Biochemist: The target is phosphoribosyl-AMP cyclohydrolase from Pseudoclavibacter alba: MRDVVELSDAEVEEIIDSCTFNADGLIPAVVTAEGSAELLMVAWLNAESLRLTLTTREVTYWSRSRQELWRKGATSGHTQRLIECSLDCDRDVLHLVVEQAGAACHTGTRSCFDGDTLAVRFVASEGAA

The starting minibinder is: GEEDEDEEDDEVEEFIDAVKEIVEKFRKSDKGLSAKRKEIMEQLAKLVRKYLDRYEVSPEQKKELREILERIESALKANSS

Backbone model:
Amino acid sequence: MRDVVELSDAEVEEIIDSCTFNADGLIPAVVTAEGSAELLMVAWLNAESLRLTLTTREVTYWSRSRQELWRKGATSGHTQRLIECSLDCDRDVLHLVVEQAGAACHTGTRSCFDGDTLAVRFVASEGAA
Amino acid sequence: GEEDEDEEDDEVEEFIDAVKEIVEKFRKSDKGLSAKRKEIMEQLAKLVRKYLDRYEVSPEQKKELREILERIESALKANSS
């Protein structure tokens, strides 16, 4: 697990290039809550939605039925902020740890997916800035 | 109550397809079920049960969800010590 304040464009592309997307250009993700580690949902991402997720930290999915990007909570404001991103050992399933809008604290619980060199955890810069 | 219009309530088929993909990938891996994959599979089973009980799903979708649950439980049993 590598702690980062922000990913560079090159680091984002390295993570995307490490993913094994299926024939439709998609990768499934398991999404868990920061702190409790509860599995919240499963969803699909493509390279574009993953790039947006990693650069903005507002988790964005791909809707297969609608053929469009989908940012959870965009209308309600209950968005999912990315805390950790990792790949499973075969690099064909993503694990996203998120904080949903309104959460007050981070507890430091994390996923232990294989492939730690590709796993990143976002941290605050210079304390609370 | 509060409705989130960008929720995936009408995405039951997306959930089914994604869980099927994940379960298949974990079952087919030559590496078997690691401790982490077992934990995820257990949590997937819980989430599938929630869909069976709490979401409005068609009889066809219920059948698919029950089949997924059986596959998860079979994989977990095969990997028990």

Structural biologist: Every structure and binding effect we discuss is a computational prediction, not a measurement.

Biochemist: Do the binder substitutions D4E and K36L make the association less stable?

Structural biologist: Yes, it is predicted to become less stable. In binder helix 2, K36 rests against target C112, whereas leucine only grazes target V123. Loop residue 4 brushes target S76 either way. The binder shifts, and its S29 loses a hydrogen bond to target D90. The starting design remains the parent, the best so far, on which each mutant is built.

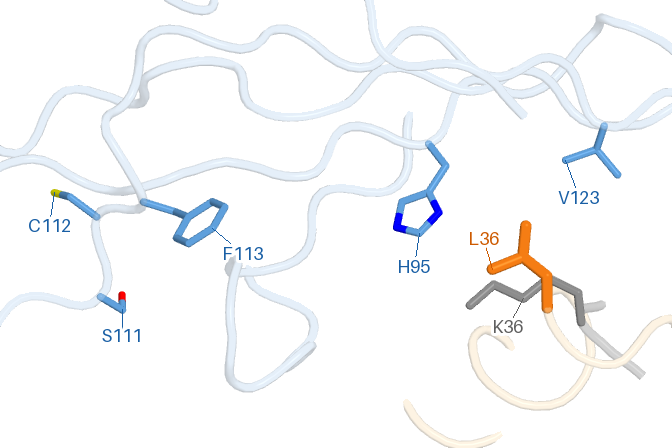
K36L near target C112, F113 and V123, with the old side chain gray, the new one orange and target residues blue. These views use one predicted model apiece and draw its polar contacts as dashes; only those that persist from model to model count as bonds in the text.

Biochemist: Should A18V and G32P go into the affinity-maturation round?

Structural biologist: Yes, they seem to boost predicted binding. In binder helix 1, V18 keeps alanine's contacts with target V42 and W44 and adds A43, while loop residue 32 has no consistent contact before or after. Valine plausibly fills this hydrophobic patch better, though proline could also help by stiffening the loop. Both carry forward.

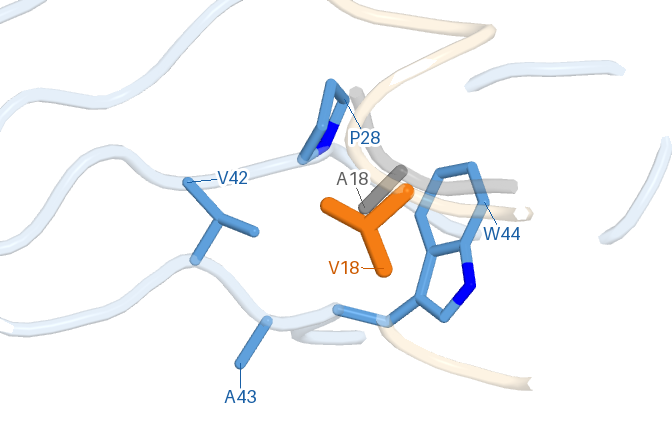
A18V beside target P28, V42, A43 and W44.

Biochemist: Relative to the parent, would K25W with L44Q be expected to raise or lower binding?

Structural biologist: Lower it sharply, most likely. The binder's W25 reaches target W44 but cannot keep lysine's salt bridge to target D92. Binder residue 44, now polar, moves from target L39 to V42, and the binder repositions. Either change could be costly.

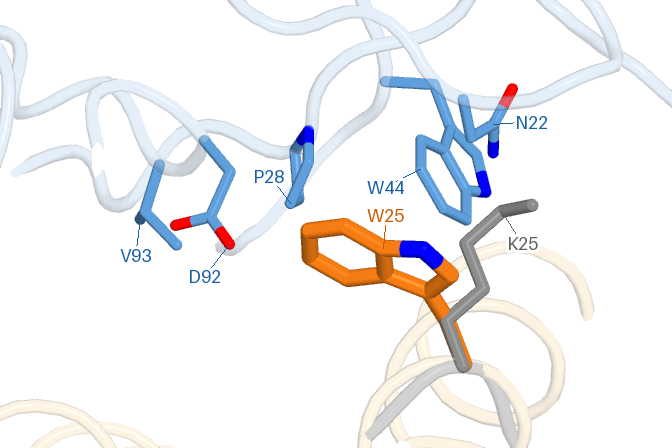
K25W near target P28, W44, D92 and V93, with the old binder laid onto the new pose.

Biochemist: Does the mutant with E8R and E21R lose affinity?

Structural biologist: Yes, predicted affinity is lost. Binder loop residue 8 goes from skimming target W70 to placing a positive charge near target R66, where repulsion is plausible. In helix 1, R21 keeps glutamate's contact with target W44 but not with target P28.

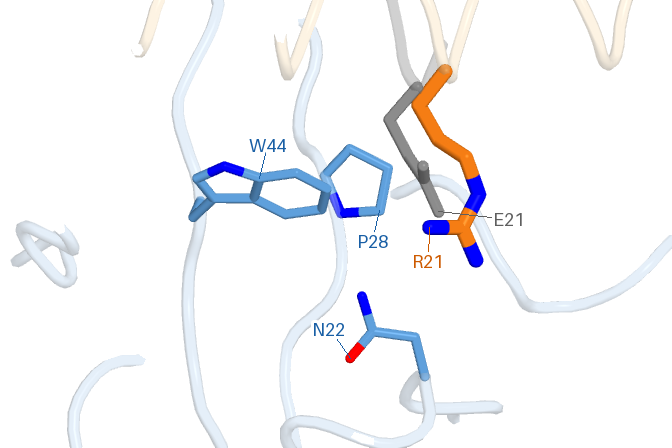
E21R beside target N22, P28 and W44.

Biochemist: Which direction does binding move with I22W and L44N?

Structural biologist: Steeply downward, in the prediction. The binder's I22 nestles among target P28, V30 and V42; tryptophan meets target V30 and V93 in a shifted pose, suggesting it is too bulky. The binder's N44 also retains little of leucine's packing against target L39.

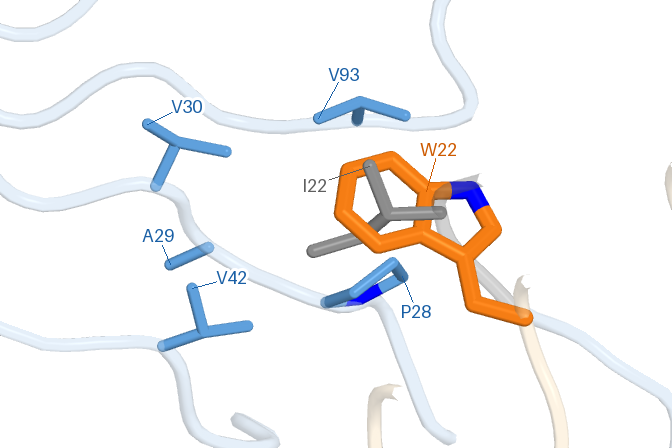
I22W among target P28, V30, V42 and V93.

Biochemist: Do E3R and I22V make the association less stable?

Structural biologist: No, computed stability is about the same. Binder loop residue 3 has no lasting contact in either form. The binder's V22 lets go of target V42 but keeps P28 and V30, so a slightly smaller branched side chain seems tolerated. The parent stays.

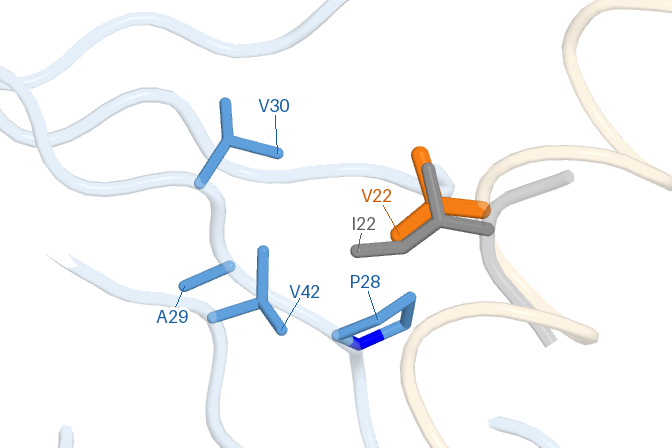
I22V among target P28, V30 and V42.

Biochemist: Should E14R and I22K go into affinity maturation?

Structural biologist: No, they seem to undermine predicted binding severely. In the parent, E14 hydrogen-bonds to the backbone of target R64 and S65, and the binder's I22 occupies a hydrophobic patch. The mutant cannot be placed reliably, so its contacts are unknown, but a positive charge could plausibly disrupt either site.

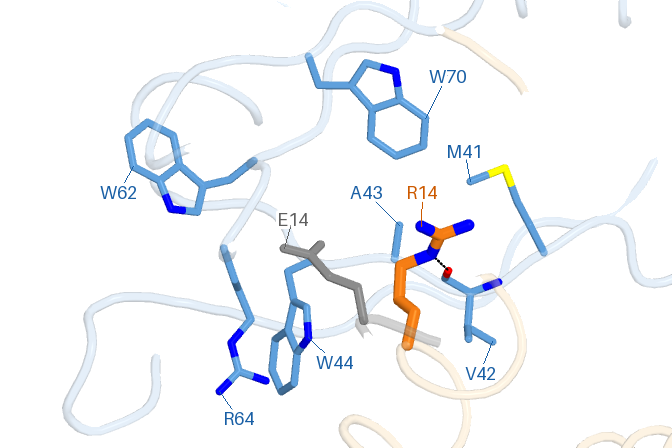
E14R with target W44, W62, R64 and W70.

Biochemist: Would E21L with L44F be expected to raise or lower binding?

Structural biologist: Lower it, most likely. The binder's L21 keeps target W44 but loses P28, while its F44 reaches target V30 as well as L39. The binder moves, and its E14 loses the hydrogen bonds to the target backbone. Extra hydrophobic contact may not repay that displacement.

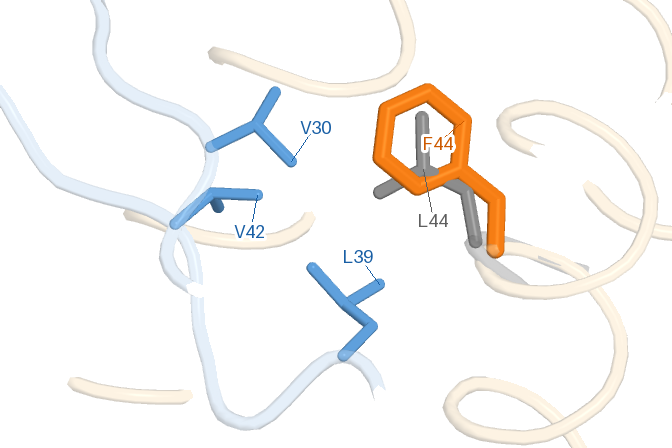
L44F beside target V30, L39 and V42.

Biochemist: Does the mutant with D10E and R37E lose affinity?

Structural biologist: No, it gains predicted affinity and becomes the parent. Binder loop residue 10 moves from target S65 to W70. In helix 2, residue 37 trades a salt bridge with target D88 for one with target R91, although D88 is now an acidic neighbor. The binder's F26 also engages that arginine, while its K25 loses the salt bridge to target D92. Recruiting the arginine may outweigh these costs, but neither substitution is tested alone.

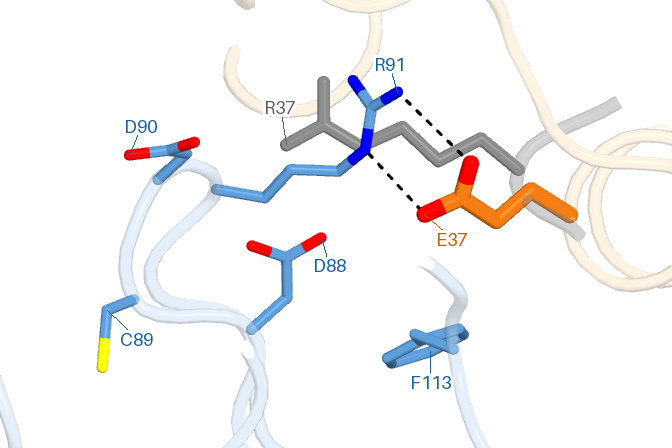
R37E near target D88, D90 and R91.

Biochemist: Which direction does binding move with F15D and R49E?

Structural biologist: Downward, as modelled. In binder helix 1, residue 15 still lies against target V42, and residue 49 in helix 2 has no persistent contact either way. Those contacts explain little, though aspartate is presumably a poorer partner for valine than phenylalanine is.

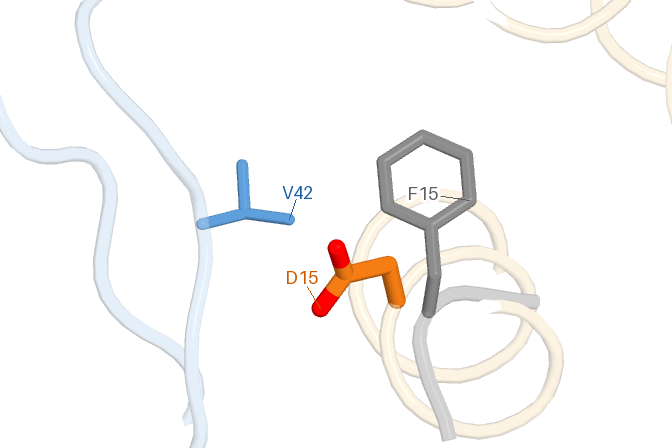
F15D beside target V42.

Biochemist: Do E37H and Q43L make the association less stable?

Structural biologist: Yes, much less stable, by prediction. The binder's H37 hydrogen-bonds to target D88 but gives up the salt bridge to target R91. Further along helix 2, Q43 hydrogen-bonds to the backbone of target A37 and L39; leucine keeps only packing against the latter. The binder shifts, and both losses may contribute.

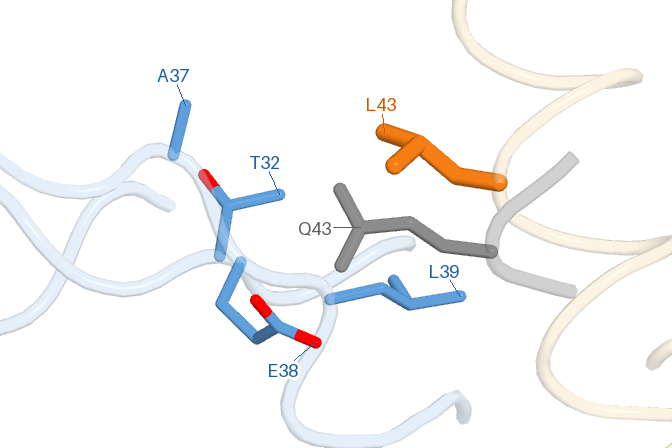
Q43L near target T32, A37, E38 and L39.

Biochemist: Should S29R with Q43L go into the maturation round?

Structural biologist: No, the pair seems to undermine computed binding. Binder loop residue 29 exchanges its hydrogen bond to target R91 for salt bridges with target D88 and D90. The pose changes, the binder's F26 disengages from target R91, and its L43 again lacks glutamine's hydrogen bonds. The new salt bridges apparently do not compensate.

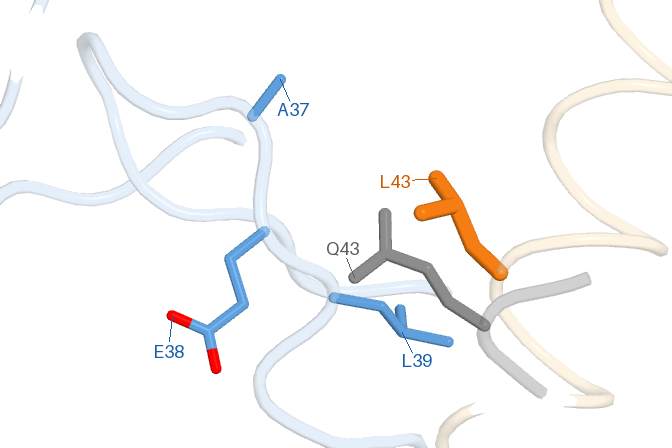
Q43L beside target A37, E38 and L39.

Biochemist: Relative to the parent, would K36L with Q43L be expected to raise or lower binding?

Structural biologist: Lower it a great deal, most likely. The binder's K36 only brushes target R110, whereas leucine settles against target D88 and F113. The binder shifts, bringing its E37 near the like charge of target D90. Q43L removes the same hydrogen bonds, making it the common suspect, although it never appears alone.

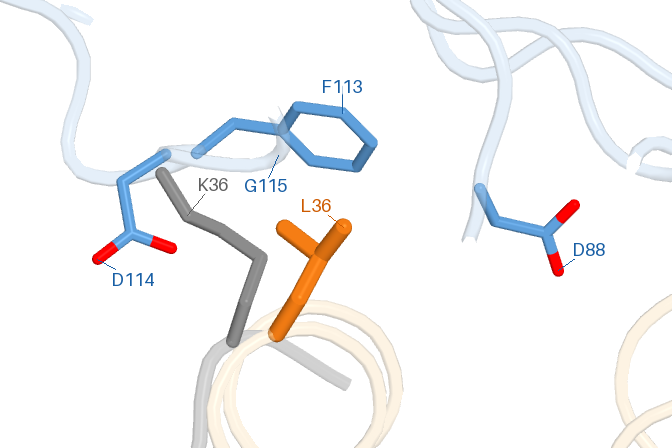
K36L near target D88 and F113, with the old binder laid onto the new pose.

Biochemist: Does the mutant with E11Q and F15L lose affinity?

Structural biologist: Yes, modelled affinity is lost. Binder loop residue 11 loses a faint contact with target S65, and the binder's L15 hardly reaches target V42, where phenylalanine packs. Together with F15D, this suggests that position 15 benefits from size as well as hydrophobicity.

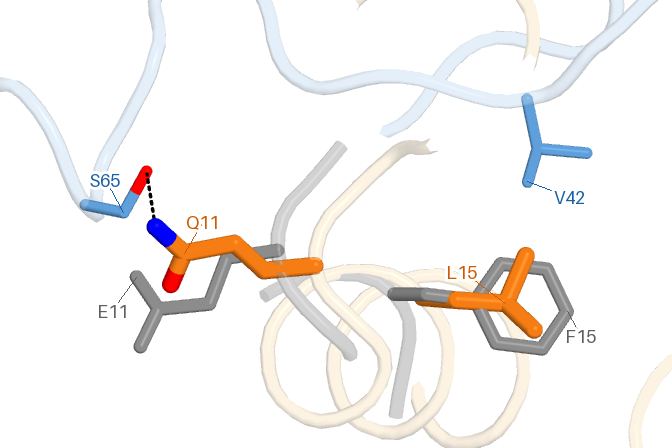
F15L and E11Q with target V42 and S65.

Biochemist: Which direction does binding move with E21K and K36R?

Structural biologist: Far downward, in the prediction. The binder's E21 lies against target P28 and W44, but lysine only skims the proline. Binder residue 36 swaps a marginal contact with target R110 for one with H95. In the altered pose, the binder's K25 pairs with target D88, D90 and D92 but leaves P28, so salt bridges again seem a poor trade for the parent's fit.

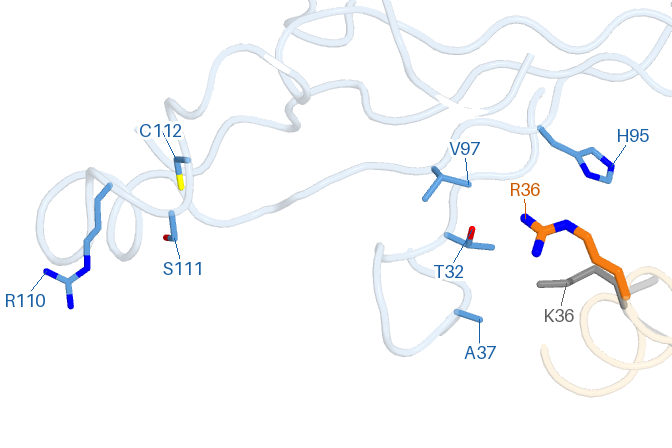
K36R near target H95, R110 and C112.

Biochemist: Do E5N and E7D make the association less stable?

Structural biologist: No, predicted stability is about the same, and the parent stays. Both sit in the binder's N-terminal loop, where residue 5 finds no regular partner. Residue 7 goes from grazing target K72 to hydrogen-bonding with target K72 and S76. Such bonds may be worth little if the loop is flexible.

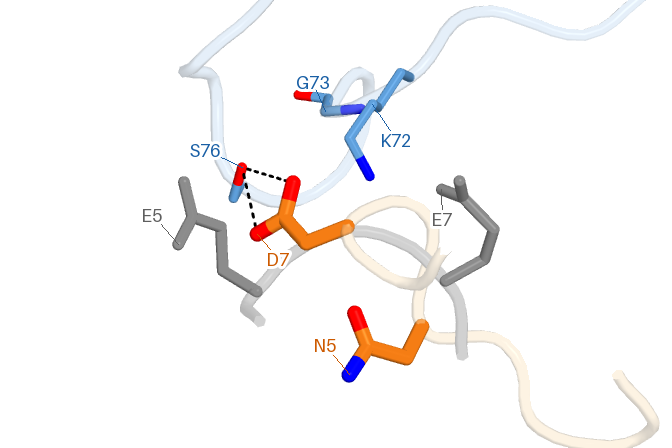
E7D and E5N with target K72, G73 and S76, the old binder laid onto the new pose.

Biochemist: Should I22Y and E37H go into affinity maturation?

Structural biologist: No, they seem to undermine predicted binding badly. Like tryptophan, the binder's Y22 leaves target P28 and V42, keeps V30 and reaches V93 as the pose changes. Its H37 loses the salt bridge to target R91 and scarcely meets target D88. Crowding and the lost charge pair may both matter.

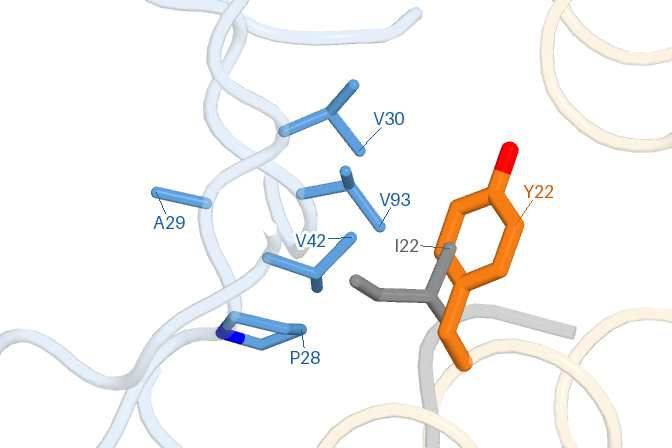
I22Y among target P28, V30, V42 and V93.

Biochemist: Which design is best overall?

Structural biologist: The one carrying D10E, A18V, G32P and R37E. It is predicted to bind far better than the start, with a confidently modelled interface. Its sequence is: GEEDEDEEDEEVEEFIDVVKEIVEKFRKSDKPLSAKEKEIMEQLAKLVRKYLDRYEVSPEQKKELREILERIESALKANSS

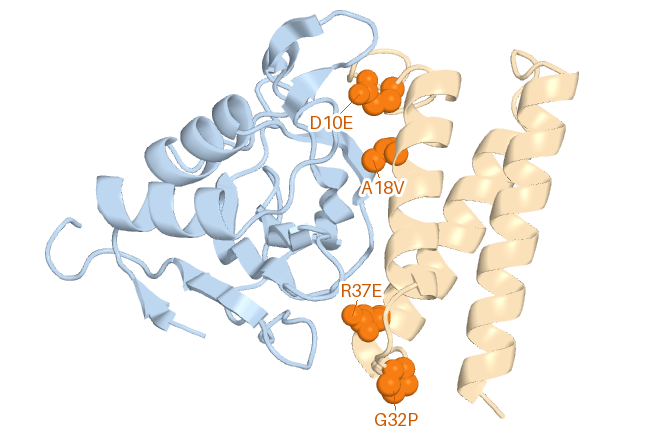
The whole final complex, with the target pale blue, the binder pale orange and the side chains that differ from the start as orange spheres.

Biochemist: What does this target want from a binder?

Structural biologist: The substitutions come in pairs, so preferences at single positions are inferences. The predictions favor a closely fitted hydrophobic face on helix 1, against target P28, V30, V42 and W44. On the binder, that means a large nonpolar residue at 15, valine at 18 and isoleucine or valine at 22, flanked by E21 and K25. Helix 2 adds I40 against target V30 and its own L44 against target L39.

Around that core, they favor polar side chains that hydrogen-bond to the target backbone, namely the binder's E14 and Q43. They also favor surrounding target R91, with a salt bridge from the binder's E37 and hydrogen bonds involving its F26, S29, K31 and P32.

They argue against aromatic bulk or a positive charge at binder position 22, leucine at 43, polar or aromatic residues at 44, and the replacements seen at 15, 21 and 36. Added salt bridges or hydrophobic contacts bring no predicted gain in any mutant that shifts the binder's pose.